Antibody Fv variants against a Sulfolobaceae CRM domain-containing protein

The target was a CRM domain-containing protein from Sulfolobaceae.

Target sequence: MYSQEIKDLIKKTRAERADIRIGKYGVTEGMINEIKRRLNEHKVVKVKIGIKEIDDRKEFAKRVAEMVGAKLIEVRGYTFILAKIDSDR

Starting Fv sequence: VH: EVQLVESGGGLVQPGRSLRLSCTASGFTFSKYSISWVRQAPGKGLEWVAEIIYSLLGIHTEYAESVKGRFTISRDDSKSIVYLQMNSLRTEDTALYYCTRYDIKIDPSRGYDIHWMGVWGKGTTVTVSS VL: DIQMTQSPSSVSASVGDRVTITCRASQSVENYVNWYQQKPGKAPKLLIYAASNLQSGVPSRFSGSGSGTDFTLTISSLQPEDFASYFCQQDYDYVDTFGGGTKVEME

Computed backbone of the complex, before any changes:
Amino acid sequence: MYSQEIKDLIKKTRAERADIRIGKYGVTEGMINEIKRRLNEHKVVKVKIGIKEIDDRKEFAKRVAEMVGAKLIEVRGYTFILAKIDSDR
Amino acid sequence: EVQLVESGGGLVQPGRSLRLSCTASGFTFSKYSISWVRQAPGKGLEWVAEIIYSLLGIHTEYAESVKGRFTISRDDSKSIVYLQMNSLRTEDTALYYCTRYDIKIDPSRGYDIHWMGVWGKGTTVTVSS
Amino acid sequence: DIQMTQSPSSVSASVGDRVTITCRASQSVENYVNWYQQKPGKAPKLLIYAASNLQSGVPSRFSGSGSGTDFTLTISSLQPEDFASYFCQQDYDYVDTFGGGTKVEME
């Protein structure tokens, strides 16, 4: 269950262009760190998959979400949305 | 210091095999993608093969001219990339370079940017009757 | 495979000249074009990455421009050490391709 703030951010992010792209060299440590930085700063991030040879885009997005410690919100074509997991505890 | 050193070149007859080695030092080898690029005498650069590292796995790719004959592989415990070259042809005569891809993430745009940033001096392969 | 058509194949020039080298990709490669310099008997050296970014330590007389299919390397005022061969490379697809090269020679 998402807070109203997160729900509003997801709706806004869904309508925007992706601001992170994973290219042919795939998921590097630098890319993971950049996604984490943006999640900490903006709470919701849209990622473009720039790799055309991926057989299972949902599994790819799920594994990226696990690596960055985020919740996978949706996969749509070659984009997916991640939300920061609340860690106030 | 970051270095790549190629070895294993030589003179061989058509149809024979050679294995090139690229020994890396000065960086965490297992986390980098490596490519072989060749240059025939007096000619331009030709990309041959690459072995790409990603947190989601290893991928190999080959130029059409060598597909089915050449195999790229890596031994991360020894920091070596190999190029196994089978069924060699006179057209394979070249200086073979090993290169390391460097990658930069643009934090303002979130795009990966990559280039061949580290080159060895090359090892010469001559395929002649 | 993405073809990179580089021109001219050679140019004769004098110190101080402006030299322009072009590459055309057979399909869009966005900004994934790198430029390399190669002197005789040496390995290539990166000059420009991602179409327009100057590599650290490369003189500011070198510049790159373009996106999509058309790319340019410019040397604003040729120096003696710039007589060399130059190659563009697309790194958009898994299969990399180089342009055919441009030899910059002393007139």

All structures and binding outcomes below were computed predictions, and none was measured experimentally.

1. The first design, H:I105H/H:G110E/L:D91W, was predicted to hurt binding severely. (H: and L: mark the antibody's heavy and light chains, target residues have no prefix, and numbering is sequential along each chain.) In the parent sequence, the best design at any given stage, H:Ile105 lay against Gly30, Met31 and Glu34, H:Gly110 shared a backbone hydrogen bond with Arg21, and L:Asp91 formed a salt bridge with Lys24. The variant could not be placed reliably on the target, and no single mutation could be blamed.

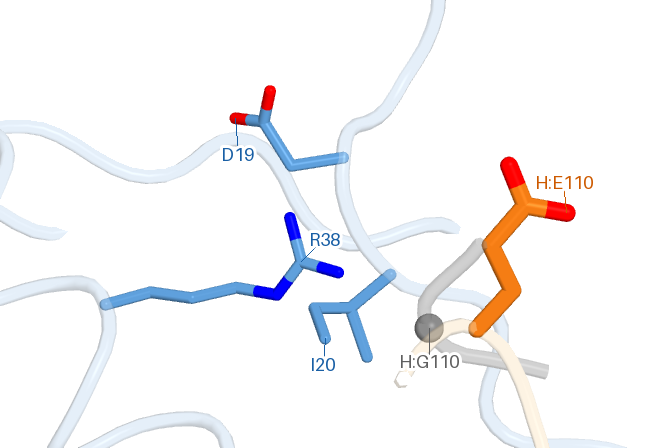
H:G110E is shown with target Asp19, Ile20 and Arg38, with the old residue in gray, the new in orange and the target's in blue. Dashes in these pictures mark polar contacts in a single prediction; the text goes by what most predictions agree on, which may be fewer bonds.

2. Given H:K31N/H:S108Q/H:D112I, the model expected greatly diminished binding. H:Lys31 and H:Asp112 had formed salt bridges with Glu29 and Arg21, respectively, while H:Ser108 only grazed Arg38. Removing both charges was a plausible cause, but there was no dependable structure to confirm it.

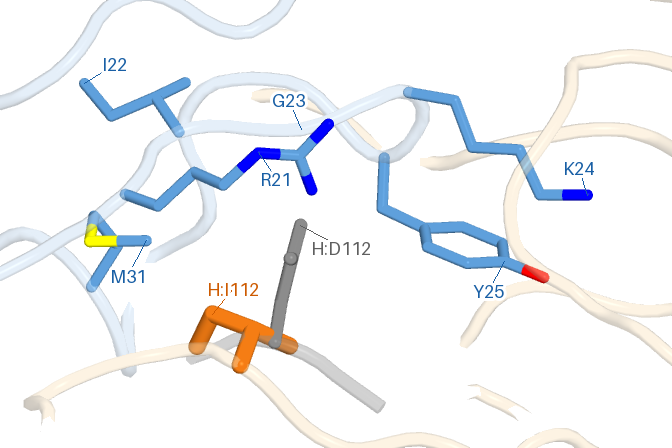
H:D112I is shown with target Arg21, Lys24, Tyr25 and Met31.

3. The H:L56F variant was predicted to bind about as strongly as the parent sequence. Phenylalanine kept the leucine's contacts with Val27, Phe60, Arg63 and Met67 and also reached Val64. The ring suited this largely hydrophobic patch, but losses elsewhere, including the hydrogen bond from H:Ser54 to the Val27 backbone, may have offset any benefit.

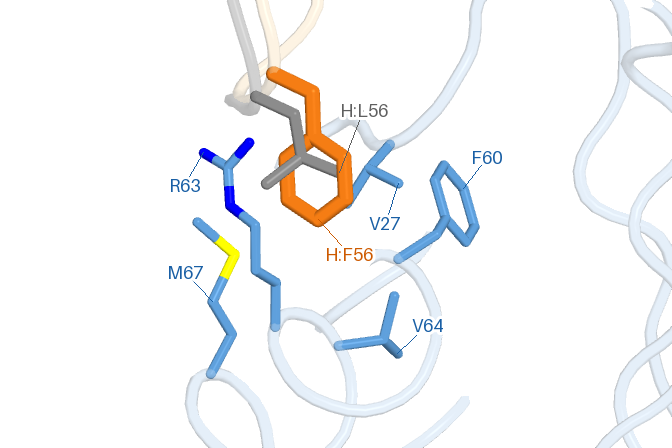
H:L56F is shown with target Val27, Phe60, Arg63, Val64 and Met67.

4. L:D93S appeared binding-neutral in the prediction. Serine removed a negative charge near Glu53 and preserved the backbone hydrogen bond to Lys24, although the bond from H:Ser54 to Val27 was again lost. Relieving the apparent repulsion brought no net gain.

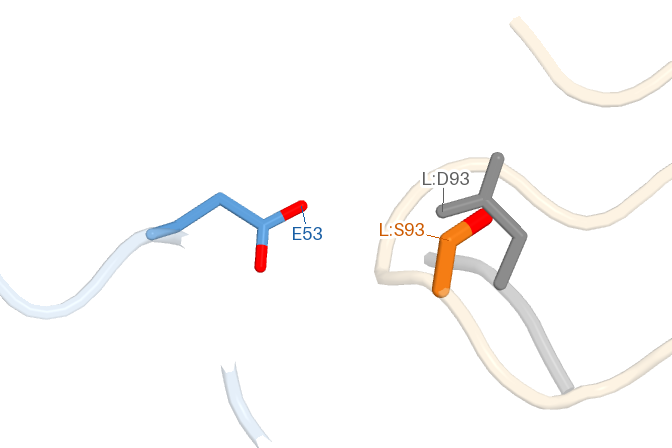
L:D93S is shown with target Glu53.

5. With L:E30Q, binding was expected to be unaltered. Both glutamate and glutamine made only marginal contact with Arg21, so the charge probably contributed little in this setting. H:Glu50 came against Tyr25, and H:Pro107 lost its backbone hydrogen bond to Arg37. The starting Fv remained the parent sequence.

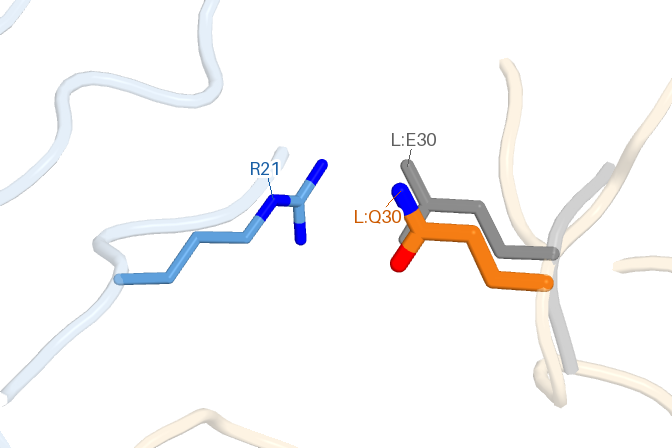
L:E30Q is shown with target Arg21.

6. The H:L56F/H:I105F/H:Y111R variant was modelled as binding more strongly than the parent sequence, and all three mutations were carried forward. H:Phe56 again reached Val64, while H:Phe105 rested on Met31 and Glu34 without the isoleucine's contact with Gly30. H:Arg111 replaced a tyrosine lying against Arg21 with a like charge, normally an unfavorable exchange. These contacts did not readily explain the gain. Because H:L56F had been neutral alone, at least one other mutation was probably involved, but neither was isolated.

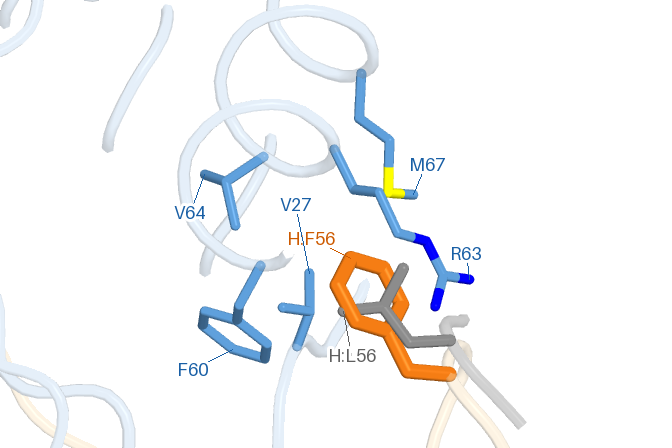
H:L56F is shown among target Val27, Phe60, Arg63, Val64 and Met67.

7. H:F56W was computed to be neutral for binding and was not retained. Tryptophan still touched Val27, Phe60 and Arg63 but no longer Val64 or Met67, and neighboring H:Leu55 lost contact with Val27 and Thr28. The patch seemed to tolerate the larger ring without rewarding it.

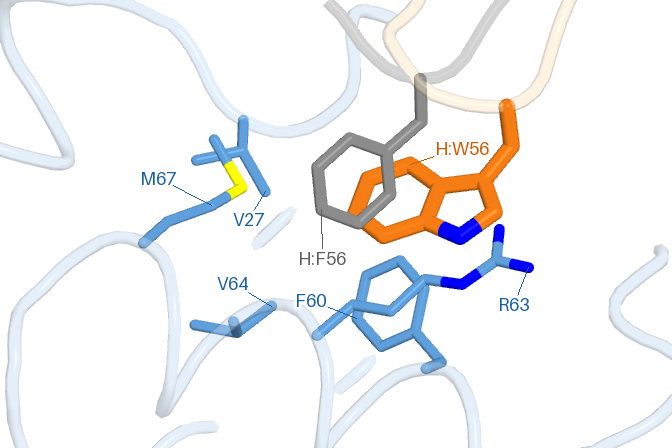
H:F56W is shown with target Val27, Phe60, Arg63, Val64 and Met67.

8. Given H:L55W, the model expected unchanged binding, and the parent sequence stood. Tryptophan kept Val27 and Met67 but exchanged Thr28 and Glu29 for Phe60 and Arg63. H:Phe56 shifted from Val27, Arg63 and Val64 toward Ile51 and Ile54, and H:Glu61 gained a salt bridge with Lys52. The adjacent rings apparently competed for one surface, redistributing contacts without net benefit.

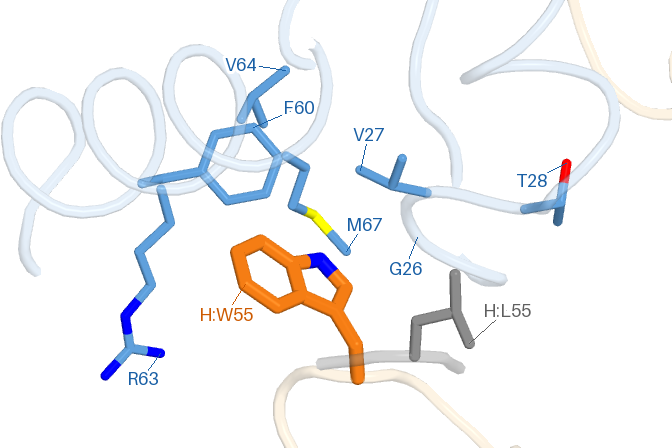
H:L55W is shown with target Val27, Thr28, Phe60, Arg63 and Met67.

9. The H:S33D/H:I52Q/H:L55P variant was predicted to bind far less strongly than the parent sequence, and it gave no trustworthy complex. H:Ser33 had contacted Tyr25, H:Ile52 both Lys24 and Tyr25, and H:Leu55 the stretch from Val27 to Glu29 as well as Met67. Greater polarity around Tyr25 or proline's constraint on the loop backbone could each have done harm, but their effects were not separated.

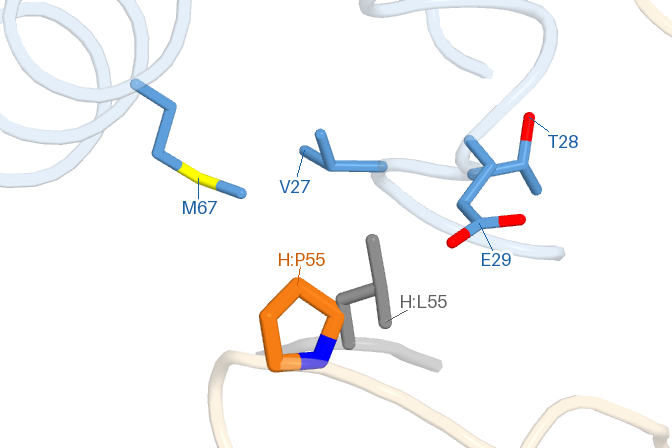
H:L55P is shown with target Val27, Thr28, Glu29 and Met67.

10. H:S33R seemed to hurt predicted binding. Arginine maintained contact with Tyr25 but brought a positive charge close to Lys24. H:Glu50 lost a hydrogen bond to Tyr25, and H:Leu55 moved from Val27 and Thr28 toward Phe60. Both repulsion and crowding may have contributed.

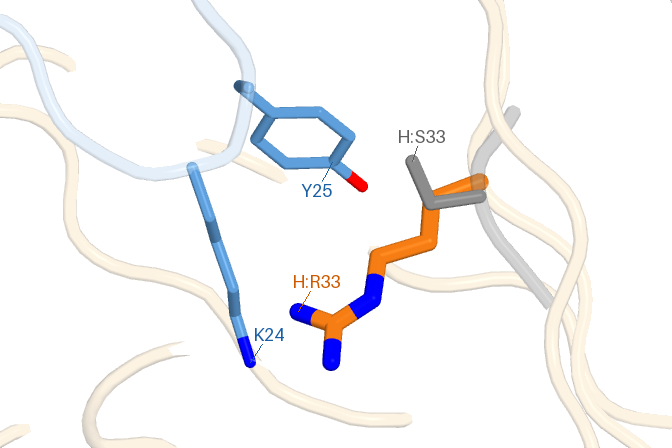
H:S33R is shown with target Lys24 and Tyr25.

11. With H:S54N, the model expected improved binding, and this design became the parent sequence. Serine had only brushed Tyr25, Gly26 and Val27, whereas asparagine hydrogen-bonded to the Tyr25 backbone and settled against Gly26. Its longer polar side chain probably bridged the gap to this target loop better. Elsewhere, H:Asp112 gained a hydrogen bond to Thr28, and H:Glu50 lost its bond to Tyr25.

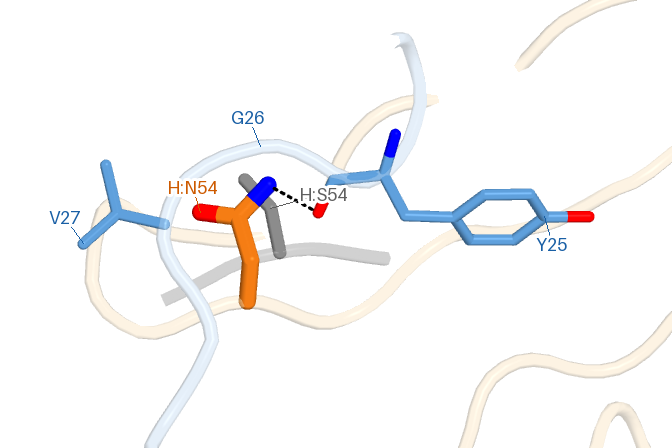
H:S54N is shown with target Tyr25, Gly26 and Val27.

12. The H:F105R variant was computed to bind less strongly than the parent sequence. In that parent, phenylalanine contacted Ile20, Gly30, Met31 and Glu34, of which arginine kept only Gly30 and Glu34. No salt bridge formed with Glu34, and the one between H:Lys31 and Glu29 disappeared. Covering nonpolar Ile20 and Met31 seemed more valuable here than offering a complementary charge.

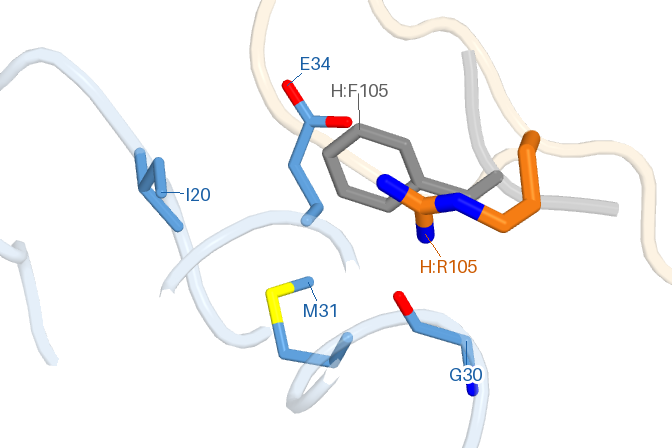
H:F105R is shown with target Ile20, Gly30, Met31 and Glu34.

13. H:S33F was predicted to impair binding. The ring engaged Tyr25 more fully than serine had, but the hydrogen bonds from H:Asn54 and H:Leu55 to the target backbone were lost, as was the H:Lys31 salt bridge. Together with the arginine result, this suggested that bulk at this position disturbed the surrounding interface.

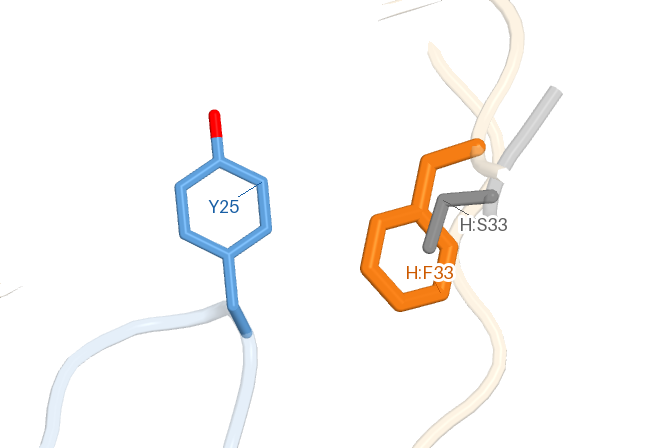
H:S33F is shown with target Tyr25.

14. Given H:Y101I, the model expected greatly improved binding, and the mutation was carried forward. Isoleucine lay against Tyr25, as the tyrosine had. The gains appeared elsewhere: H:Glu50 met Tyr25 and hydrogen-bonded to it, and L:Glu30 formed a salt bridge with Arg21. The smaller hydrophobic side chain may have let Tyr25 seat better among the heavy-chain loops.

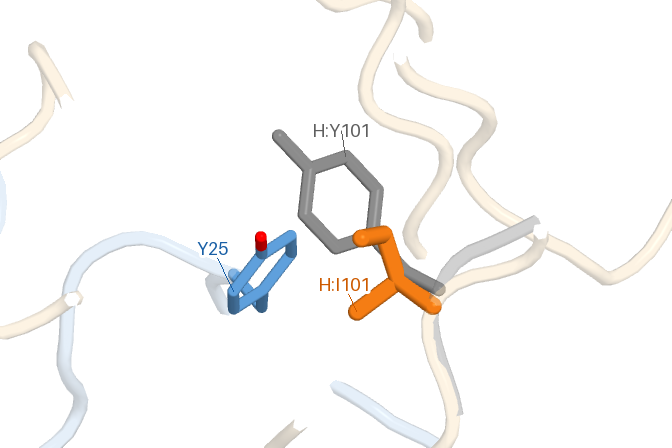
H:Y101I is shown with target Tyr25.

15. The H:F56L variant was predicted to bind about as strongly as the parent sequence, which was kept. Leucine gave up Val64 but held Val27, Phe60, Arg63 and Met67, and H:Asn54 gained contact with Val27. As in design 3, leucine and phenylalanine seemed interchangeable here.

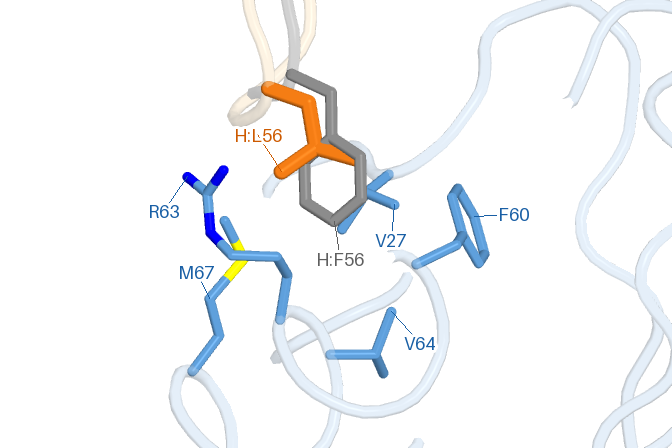
H:F56L is shown with target Val27, Phe60, Arg63, Val64 and Met67.

Design 14 ranked best overall, carrying H:S54N/H:L56F/H:Y101I/H:I105F/H:Y111R. Its interface was modelled with confidence, and its predicted binding was far better than that of the starting Fv.

Final sequence: VH: EVQLVESGGGLVQPGRSLRLSCTASGFTFSKYSISWVRQAPGKGLEWVAEIIYNLFGIHTEYAESVKGRFTISRDDSKSIVYLQMNSLRTEDTALYYCTRIDIKFDPSRGRDIHWMGVWGKGTTVTVSS VL: DIQMTQSPSSVSASVGDRVTITCRASQSVENYVNWYQQKPGKAPKLLIYAASNLQSGVPSRFSGSGSGTDFTLTISSLQPEDFASYFCQQDYDYVDTFGGGTKVEME

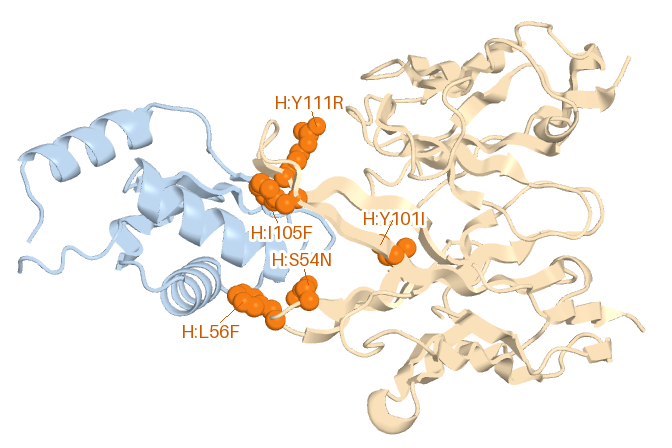
The final complex is shown with the target in pale blue, the antibody in pale orange and the side chains that differ from the start as orange spheres.

Overall, the predictions favored a binder fitted closely around the target loop from Lys24 to Val27. Around Tyr25, they preferred small H:Ser33, aliphatic H:Ile101 over tyrosine, and H:Asn54 for its hydrogen bond to the backbone, with H:Glu50, H:Ile52, H:Ile103 and H:His114 completing the site. Two further patches suited hydrophobic side chains. The one comprising Val27, Phe60 and Met67 accepted leucine or tryptophan at H:55, and leucine, phenylalanine or tryptophan at H:56, while that around Ile20 and Met31 favored phenylalanine over arginine at H:105.

In the best design, charges paired H:Lys31 with Glu29, H:Glu61 with Lys52, L:Glu30 with Arg21 and L:Asp96 with Lys24, although their individual worth was not established. The predictions argued against bulky residues at H:33, arginine at H:105, and combined mutations that removed salt bridges or brought polar groups and proline to the surface holding the Tyr25 loop.